Target, a gamma-glutamylaminecyclotransferase-like protein from Veneridae (possibly a single domain of it): MAETLYMVFMYGTLKKGQPNEYFMNSLPCVEFLGLAETCKKYPLIINRDQWNLPMLLNREEKGKAVKGEVYQVNDDSLKELDRFEGHPEFYERTEIEVELIKDSKVVRCWTYFIKDFKEDVQQEYLSHYDSTGDHGLEYDQRENDEHPSQS

Starting design, a 78-residue helical minibinder: SRERERLARRVERLIREVVKRTEKLLRRFPGDAEIVRRAYERFLADLAAARDLQEALVAAGRANRGLILLWYQFRLDQ

This is the structural model for those sequences.
């Protein structure tokens, strides 16, 4: 086992029980390490303009500490994650520190911040993403009024 | 099996979504048609290379993710 291993922090649709979990399960080499929370605050928002896509903004010390999941992956799995997230064009993979809930250990993890965003993308900052949460903004709603049928 | 049937239905649904999103992107952003068409062609190649339902699921999921992100980027550029 001479492969390099990376720790990654997932906060959105790839988490257990969330809409894209199947993609995490498809990775060639992935191990769930535990629940975690970011050591610093970041804005976690649901972008209503894009099928309620959860996005993490790289604005340190705005928003809240973000809850998520830490996984360990090999290089091939990291490449597949980068491809899924459109890194570096759409999401920028950046290292942050997170604290594992189980033992309070701080670890460095890669996570995916949306690369470009407008300043007026402001809404309630979340500490945790759940696609079916009380916010009423379920991921991938095809009948969103923002995308009316235009034959 | 029930699991295989559920997987097949999800694959079918995701494929339908790729087609729908591609059509919407082409209609809403005609100036970016080359980028959208290239994304769809990549999806078709990945789907053709898929050896089973699980690989097809991943191909369709990745394609849908890419189209959602293209929509975000094109809207941001306006």
């Amino acid at each position: 086992m001479a492969e390099t291993l990376y720790m990654v922090f997932m906060y959105g649709t790839l988490k257990k029980g969330q809409p894209n979990e199947y993609f995490m399960n498809s990775l060639p080499c992935v191990e769930f390490l535990g629940l975690a929370e970011t050591c610093k605050k970041y804005p976690l928002i649901i972008n209503r303009d894009q099928w309620n896509l959860p996005m993490l903004l790289n604005r340190e010390e705005k928003g809240k500490a973000v809850k998520g999941e830490v996984y360990q992956v090999n290089d091939d799995s990291l490449k597949e994650l980068d491809r899924f997230e459109g890194h570096p064009e759409f999401y920028e993979r950046t290292e942050i520190e997170v604290e594992l809930i189980k033992d309070s250990k701080v670890v460095r993890c890669w996570t995916y911040f949306i690369k470009d965003f407008k300043e007026d993308v402001q809404q309630e900052y979340l500490s945790h993403y759940d696609s079916t949460g009380d916010h009423g903004l379920e991921y991938d709603q095809r009948e969103n009024d923002e995308h009316p049928s235009q034959s | 099996s029930r699991e295989r049937e559920r997987l097949a239905r999800r694959v079918e649904r995701l494929i339908r979504e790729v087609v729908k999103r591609t059509e919407k992107l082409l209609r809403r952003f005609p100036g970016d048609a080359e980028i959208v068409r290239r994304a769809y062609e990549r999806f078709l190649a990945d789907l053709a290379a898929a050896r089973d339902l699980q690989e097809a699921l991943v191909a369709a999921g990745r394609a849908n993710r890419g189209l959602i992100l293209l929509w975000y980027q094109f809207r941001l550029d306006q």

The site combines exposed aromatic side chains (target Y22, F23, W51, F84, F90 and Y91) with charged ones (target E80, R83, E85, E89, D140 and R142). The binder's third helix supplies most of the starting contacts, and its first helix reaches target Y22, W51, D140 and R142. All structures and binding outcomes described here are computed predictions, and none is an experimental measurement. Replacements are always in the binder, and each trial is compared with the working design, the best one up to that point.

Trial 1 replaces Q to M at position 54 and Y to F at position 72. For binding, the pair is predicted to be strongly detrimental. Both positions are in the third helix, where Q54 grazes target S26, and Y72 lies against target N47, M55 and I114 and hydrogen-bonds to the D116 backbone. Phenylalanine lacks the hydroxyl for that bond, but the variant cannot be placed reliably on the target, so the cause is unresolved.

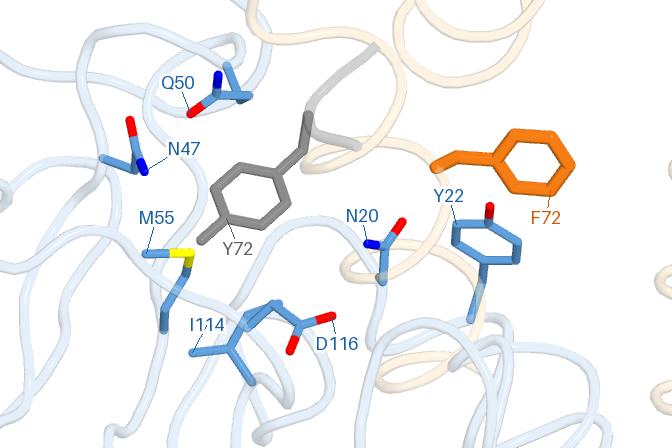
Y to F at position 72, overlaid on the earlier complex near target N47, M55, I114 and D116, with the old side chain gray, the new one orange and target residues blue. These views use one predicted model apiece and draw its polar contacts as dashes; only those that persist from model to model count as bonds in the text.

Trial 2 makes I to R at position 35 and G to R at position 66. The predicted effect on binding is highly favorable. Neither original residue has a stable contact. R66, in the third helix, now forms a salt bridge with target E89 and rests on F90, while R35, in the second, only brushes F90. Binder I68 also gains target Y139. Arginine plausibly suits an acid beside an aromatic ring, although the two replacements are not separated. Both enter the working design.

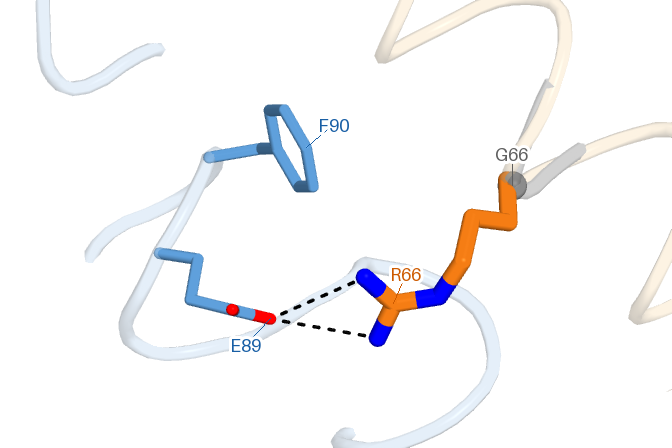
G to R at position 66, with target E89 and F90.

Trial 3 tests R to Q at position 65. The variant's affinity is estimated to be far below that of the working design. R65, in the third helix, lies on target F84 and forms a salt bridge with E85. Glutamine touches both and hydrogen-bonds to E85, but the binder docks differently. This suggests that a neutral hydrogen bond cannot stand in for arginine's charge and reach.

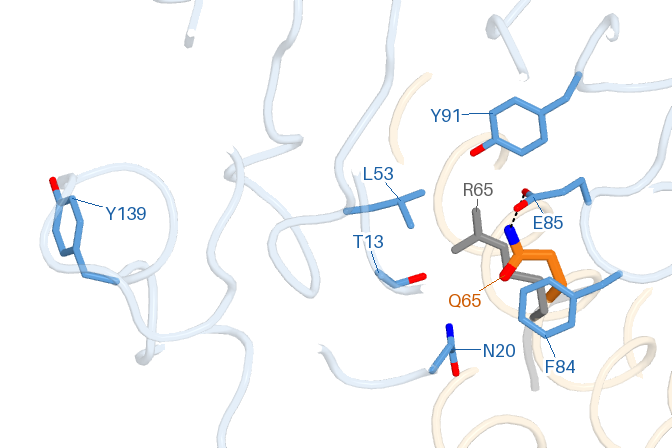
R to Q at position 65, with target F84, E85 and their neighbors.

Trial 4 combines K to R at position 24 with I to K at position 68. As far as predicted binding goes, this is severely detrimental. In the first helix, K24 contacts target Q50, whereas R24 just reaches W51. In the third, I68 sits among target W51, L53 and Y139. Lysine hydrogen-bonds to Y139 and the D140 backbone but gives up L53, and binder W71, Y72 and R75 each lose a contact. Placing a charge in this hydrophobic cluster may cost more than the new bonds return.

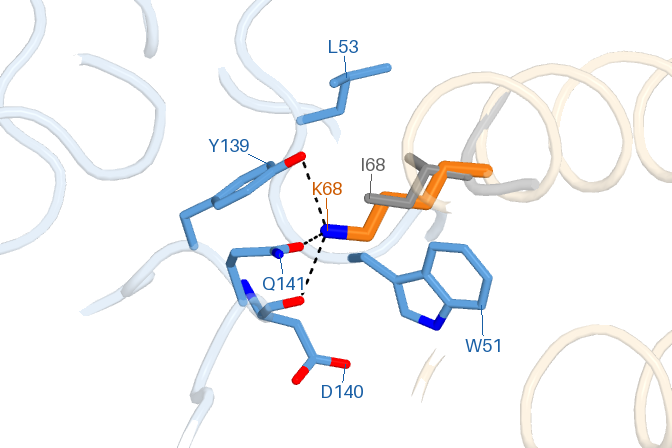
I to K at position 68, with target W51, L53, Y139 and D140.

Trial 5 makes R to I at position 35, Q to A at position 54 and R to Q at position 65. The computed effect on binding is very unfavorable, and no dependable binding mode emerges. R35 and Q54 make only glancing contacts beforehand. Losing R65 and its salt bridge to target E85 could be sufficient, given trial 3.

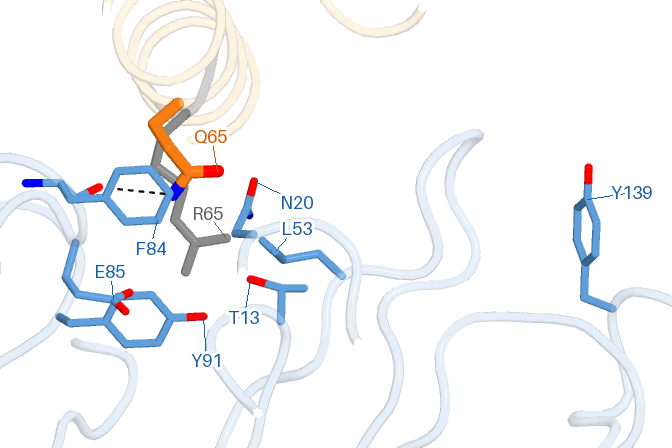
R to Q at position 65, with target F84, E85 and Y91.

Trial 6 tests L to W at position 70. Affinity is estimated to be lower than that of the working design. Both side chains meet target F90 from the third helix. With tryptophan, binder Y72 gains target Q50, but the salt bridge from R66 to target E89 disappears, as do contacts with target R83 and L53. The bulkier ring appears to disturb its neighbors without finding a new partner.

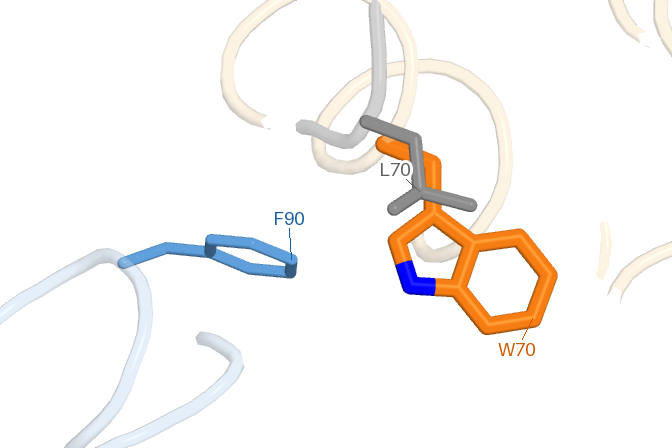
L to W at position 70, with target F90.

Trial 7 combines R to D at position 62, R to I at position 65 and L to M at position 69. In the prediction, the set is highly detrimental to binding and leaves the binder's placement uncertain. Beforehand, R62 and R65 form salt bridges with target E80 and E85, and L69 lies against target F90 and Y91. Removing both positive charges and bringing an acid toward E80 is a likely cause.

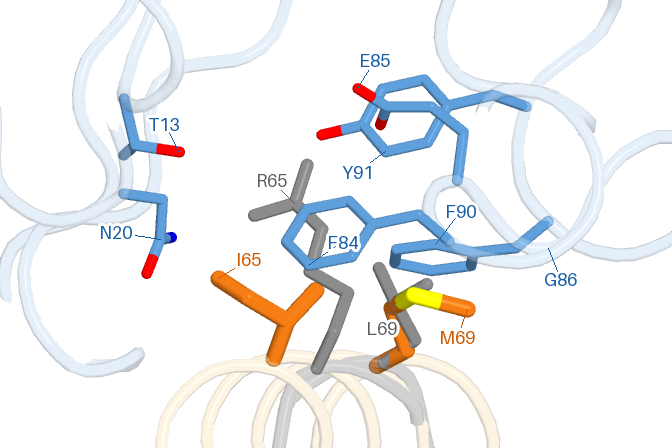
R to I at position 65 and L to M at position 69, with target F84, E85, F90 and Y91.

Trial 8 makes L to I at positions 69 and 70. The expected effect on binding is unfavorable. I69 keeps target F90 but loses Y91, and I70 no longer holds F90. The binder shifts, gaining some contacts while I68 leaves target L53 and Y139. Isoleucine branches closer to the backbone than leucine and may reach these rings less well.

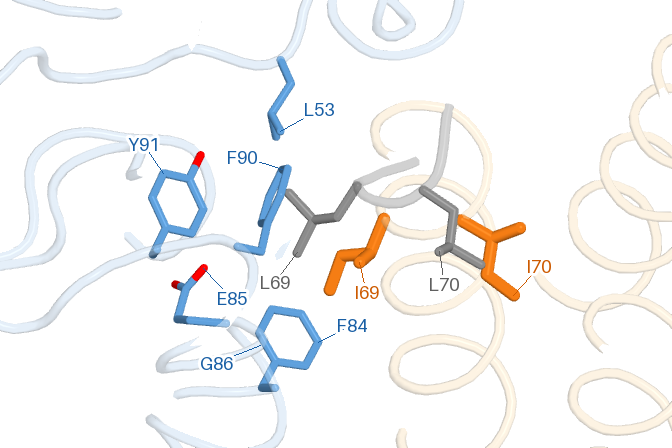
L to I at positions 69 and 70, with target F90 and Y91.

Trial 9 pairs Q to H at position 54 with Q to K at position 73. Estimated affinity falls far below that of the working design. Q54 grazes target S26, and Q73, in the third helix, rests on target F90. The variant yields no trustworthy complex, and these modest contacts do not explain so large a loss.

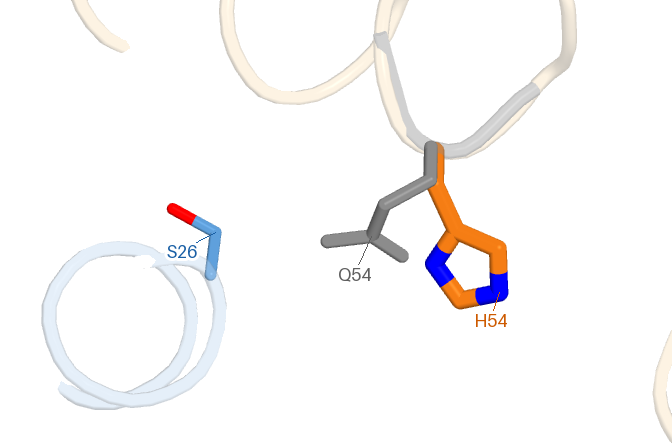
Q to H at position 54, overlaid on the earlier complex beside target S26.

Trial 10 tests R to K at position 10. For binding, this is predicted to be beneficial. Both residues lie against target Y22 from the first helix and carry the same charge, so the contacts do not account for the gain. K10 joins the working design.

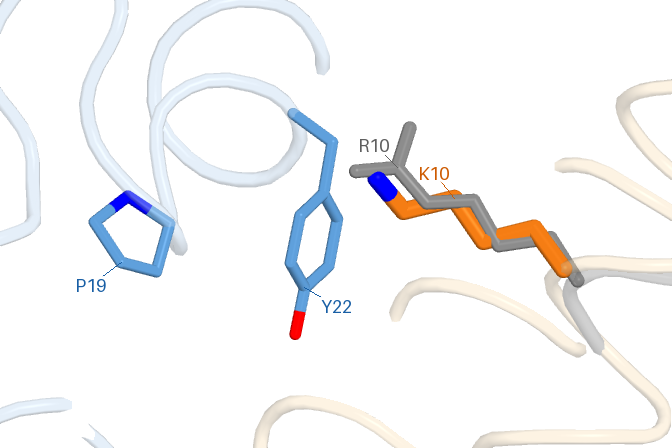
R to K at position 10, with target P19 and Y22.

Trial 11 makes R to Q at position 42, R to Y at position 62 and Q to E at position 78. The modelled effect on binding is favorable. R42, in the second helix, and R62 both place a positive charge near target R83, and the replacements remove it. Y62 trades the salt bridge with target E80 for a hydrogen bond and lies against F23, R83 and F84. At the C-terminus, E78 loses a marginal contact with target K118. Less repulsion and better aromatic packing probably contribute, though no replacement is isolated. All three are carried forward.

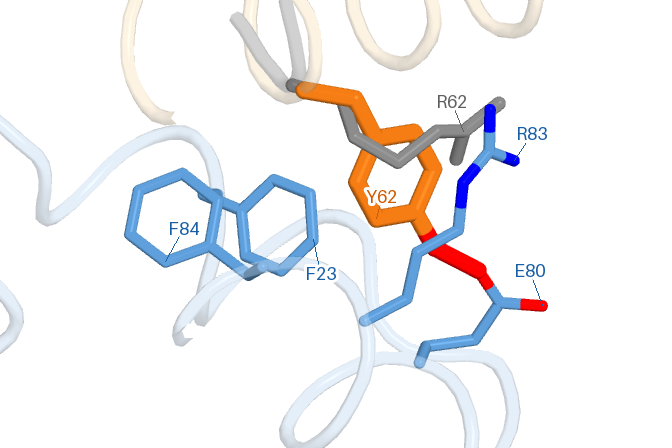
R to Y at position 62, with target F23, E80, R83 and F84.

Trial 12 combines L to I at position 69 with W to H at position 71. Affinity is estimated to be much lower than that of the working design. I69 retains target F90 but loses E85 and Y91. W71, in the third helix, contacts target Q50 and W51 and hydrogen-bonds to D49, whereas the smaller histidine keeps only W51. The binder shifts and its first helix loses contacts with target Y22, Q50 and D140, suggesting that the original pair helps seat the whole binder.

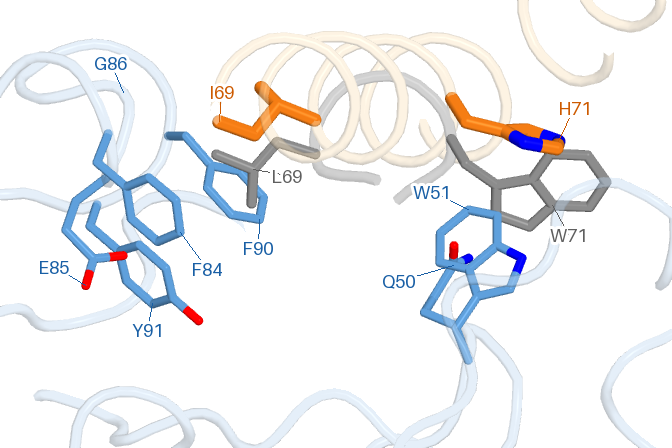
L to I at position 69 and W to H at position 71, with target Q50, W51, F90 and Y91.

Trial 13 makes R to E at position 21, K to R at position 24 and Y to M at position 72. As far as binding goes, the set is computed to be detrimental. In the first helix, E21 swaps a salt bridge with target D140 for one with R142, but R24 leaves target Q50 and brings a like charge near R142. M72 touches target L53 and I114 while losing N47, M55 and the bond to the D116 backbone. As in trial 1, the missing tyrosine hydroxyl may matter.

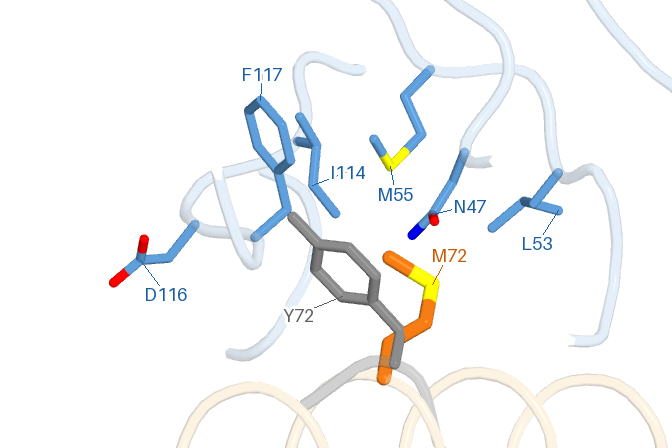
Y to M at position 72, with target N47, L53, M55, I114 and D116.

Trial 14 makes K to P at position 24, Y to A at position 62 and I to L at position 68. The predicted effect on binding is unfavorable. Proline loses target Q50 and may distort the first helix. Alanine keeps only target R83, giving up F23, E80 and F84. L68 retains all of isoleucine's partners, so the other two replacements are the likelier causes.

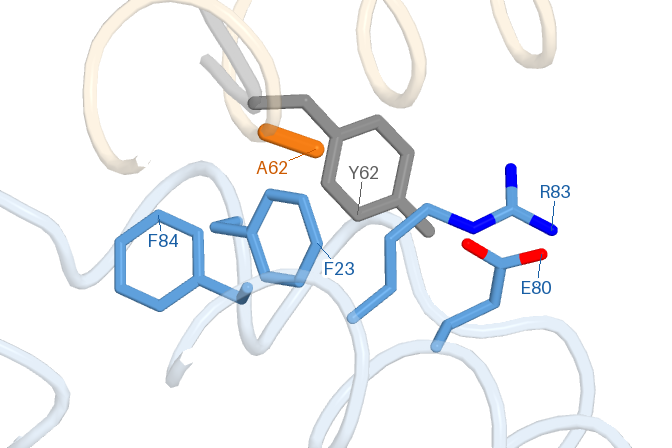
Y to A at position 62, with target F23, E80, R83 and F84.

Trial 15 tests R to M at positions 9 and 13. Estimated affinity stays close to that of the working design. Neither first-helix position has a lasting target contact before or after, consistent with the neutral result. The replacements are not retained.

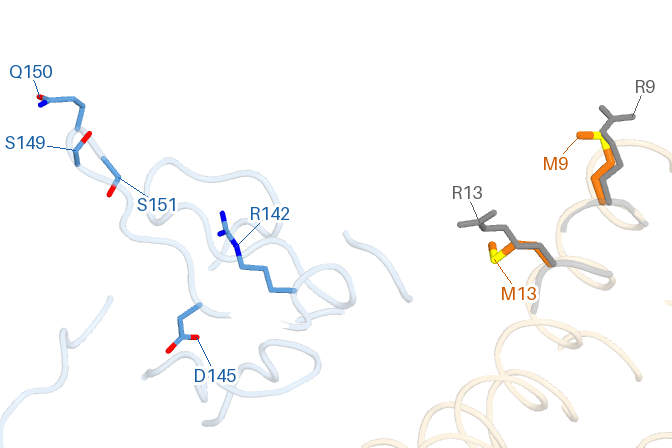
R to M at positions 9 and 13, with target R142, D145 and S149 to S151.

Trial 16 tests Y to K at position 62. For binding, this is predicted to be detrimental. Lysine still touches target F23, but loses F84 and the hydrogen bond to E80, and it puts a positive charge beside R83. The binder also shifts. An uncharged ring thus appears to suit this spot better than lysine does.

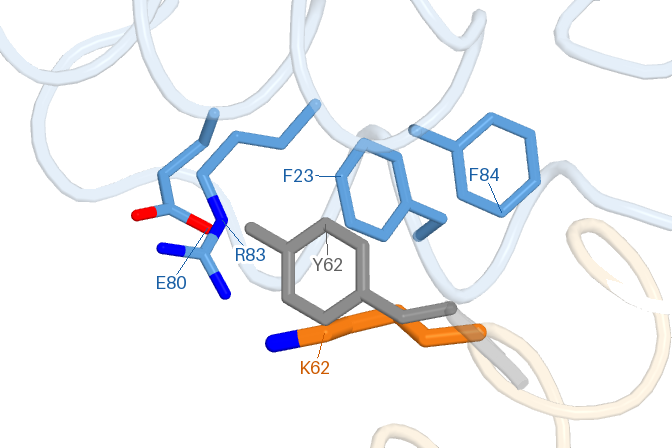
Y to K at position 62, with target F23, E80, R83 and F84.

Trial 17 tests E to R at position 17. The computed effect on binding is unfavorable. E17, in the first helix, lies against target R142 and near the like-charged D140. Arginine forms a salt bridge and a backbone hydrogen bond with D140, but binder K10 loses target Y22 and K24 loses target Q50. These losses may outweigh both the better local charge pairing and new third-helix bonds to target D49 and Q50.

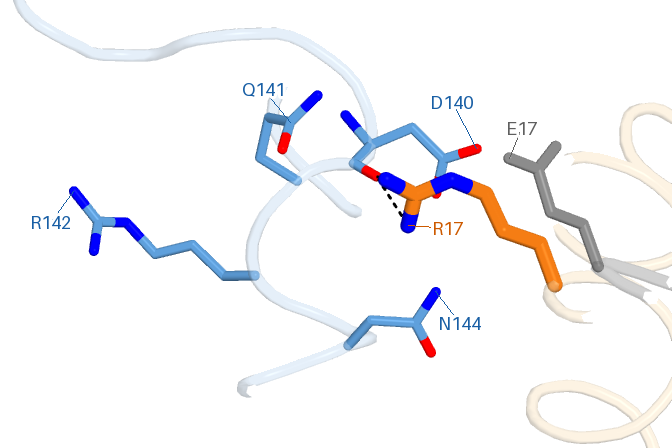
E to R at position 17, with target D140 and R142.

Trial 18 combines E to R at position 17, Q to L at position 54 and R to K at position 75. Affinity is estimated to be far lower than that of the working design, with no reliable docking. R75, in the third helix, originally forms a salt bridge with target D49, and Q54 skims target S26. The loss exceeds that from R17 alone, pointing to one or both of the other replacements.

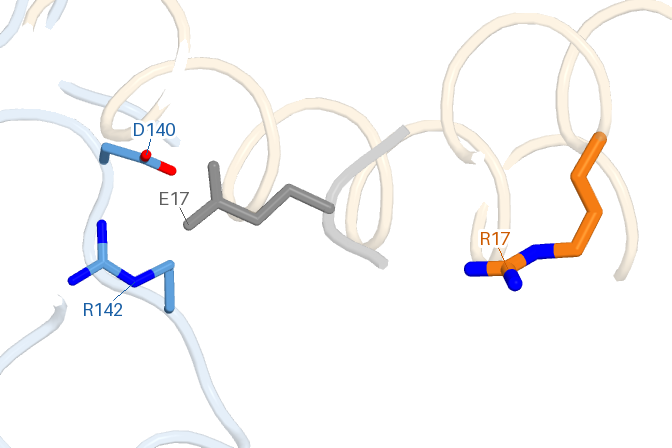
E to R at position 17, overlaid on the earlier complex beside target D140 and R142.

The best design overall is that of trial 11: SRERERLARKVERLIREVVKRTEKLLRRFPGDAERVRRAYEQFLADLAAARDLQEALVAAGYANRRLILLWYQFRLDE

It differs from the start by K10, R35, Q42, Y62, R66 and E78. Its interface is predicted with confidence, and its computed binding is far better than that of the starting design. In this complex, binder R35 also forms a salt bridge with target E89, and binder D46 with target R83.

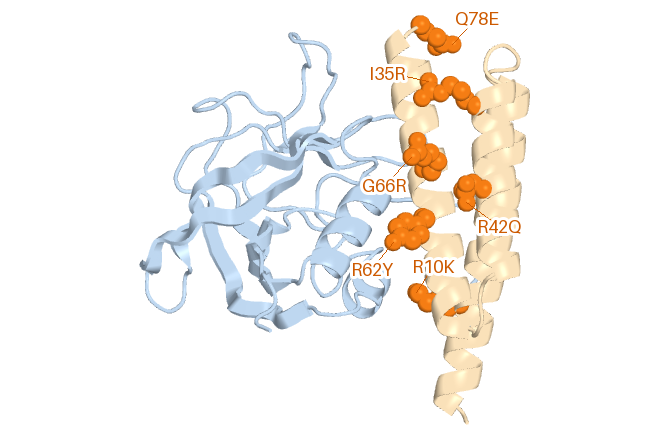
The final complex, with the target pale blue, the binder pale orange and side chains that differ from the start as orange spheres.

The predictions favor an interface carried by the binder's third helix. They favor arginines at positions 65 and 66 for target E85 and E89, and tyrosine at 62 to cover target F23 and F84 and bond to E80. Between the polar contacts they favor hydrophobic packing, with isoleucine at 68 against target W51, L53 and Y139, and leucines at 69 and 70 on target F90. W71, Y72 and R75 continue the interface toward target W51, the D116 backbone and D49. The first helix supports it through K10, E17, R21 and K24, while positions 9 and 13 appear tolerant. Several of these preferences rest on grouped replacements.

The predictions disfavor losing the arginine at 65, placing positive charge beside target R83, and introducing lysine at 68, isoleucine at 69, tryptophan at 70 or arginine at 17. Keeping Q54 is also prudent: it makes little contact, yet every variant that replaces it, always alongside other changes, lacks a reliable predicted complex.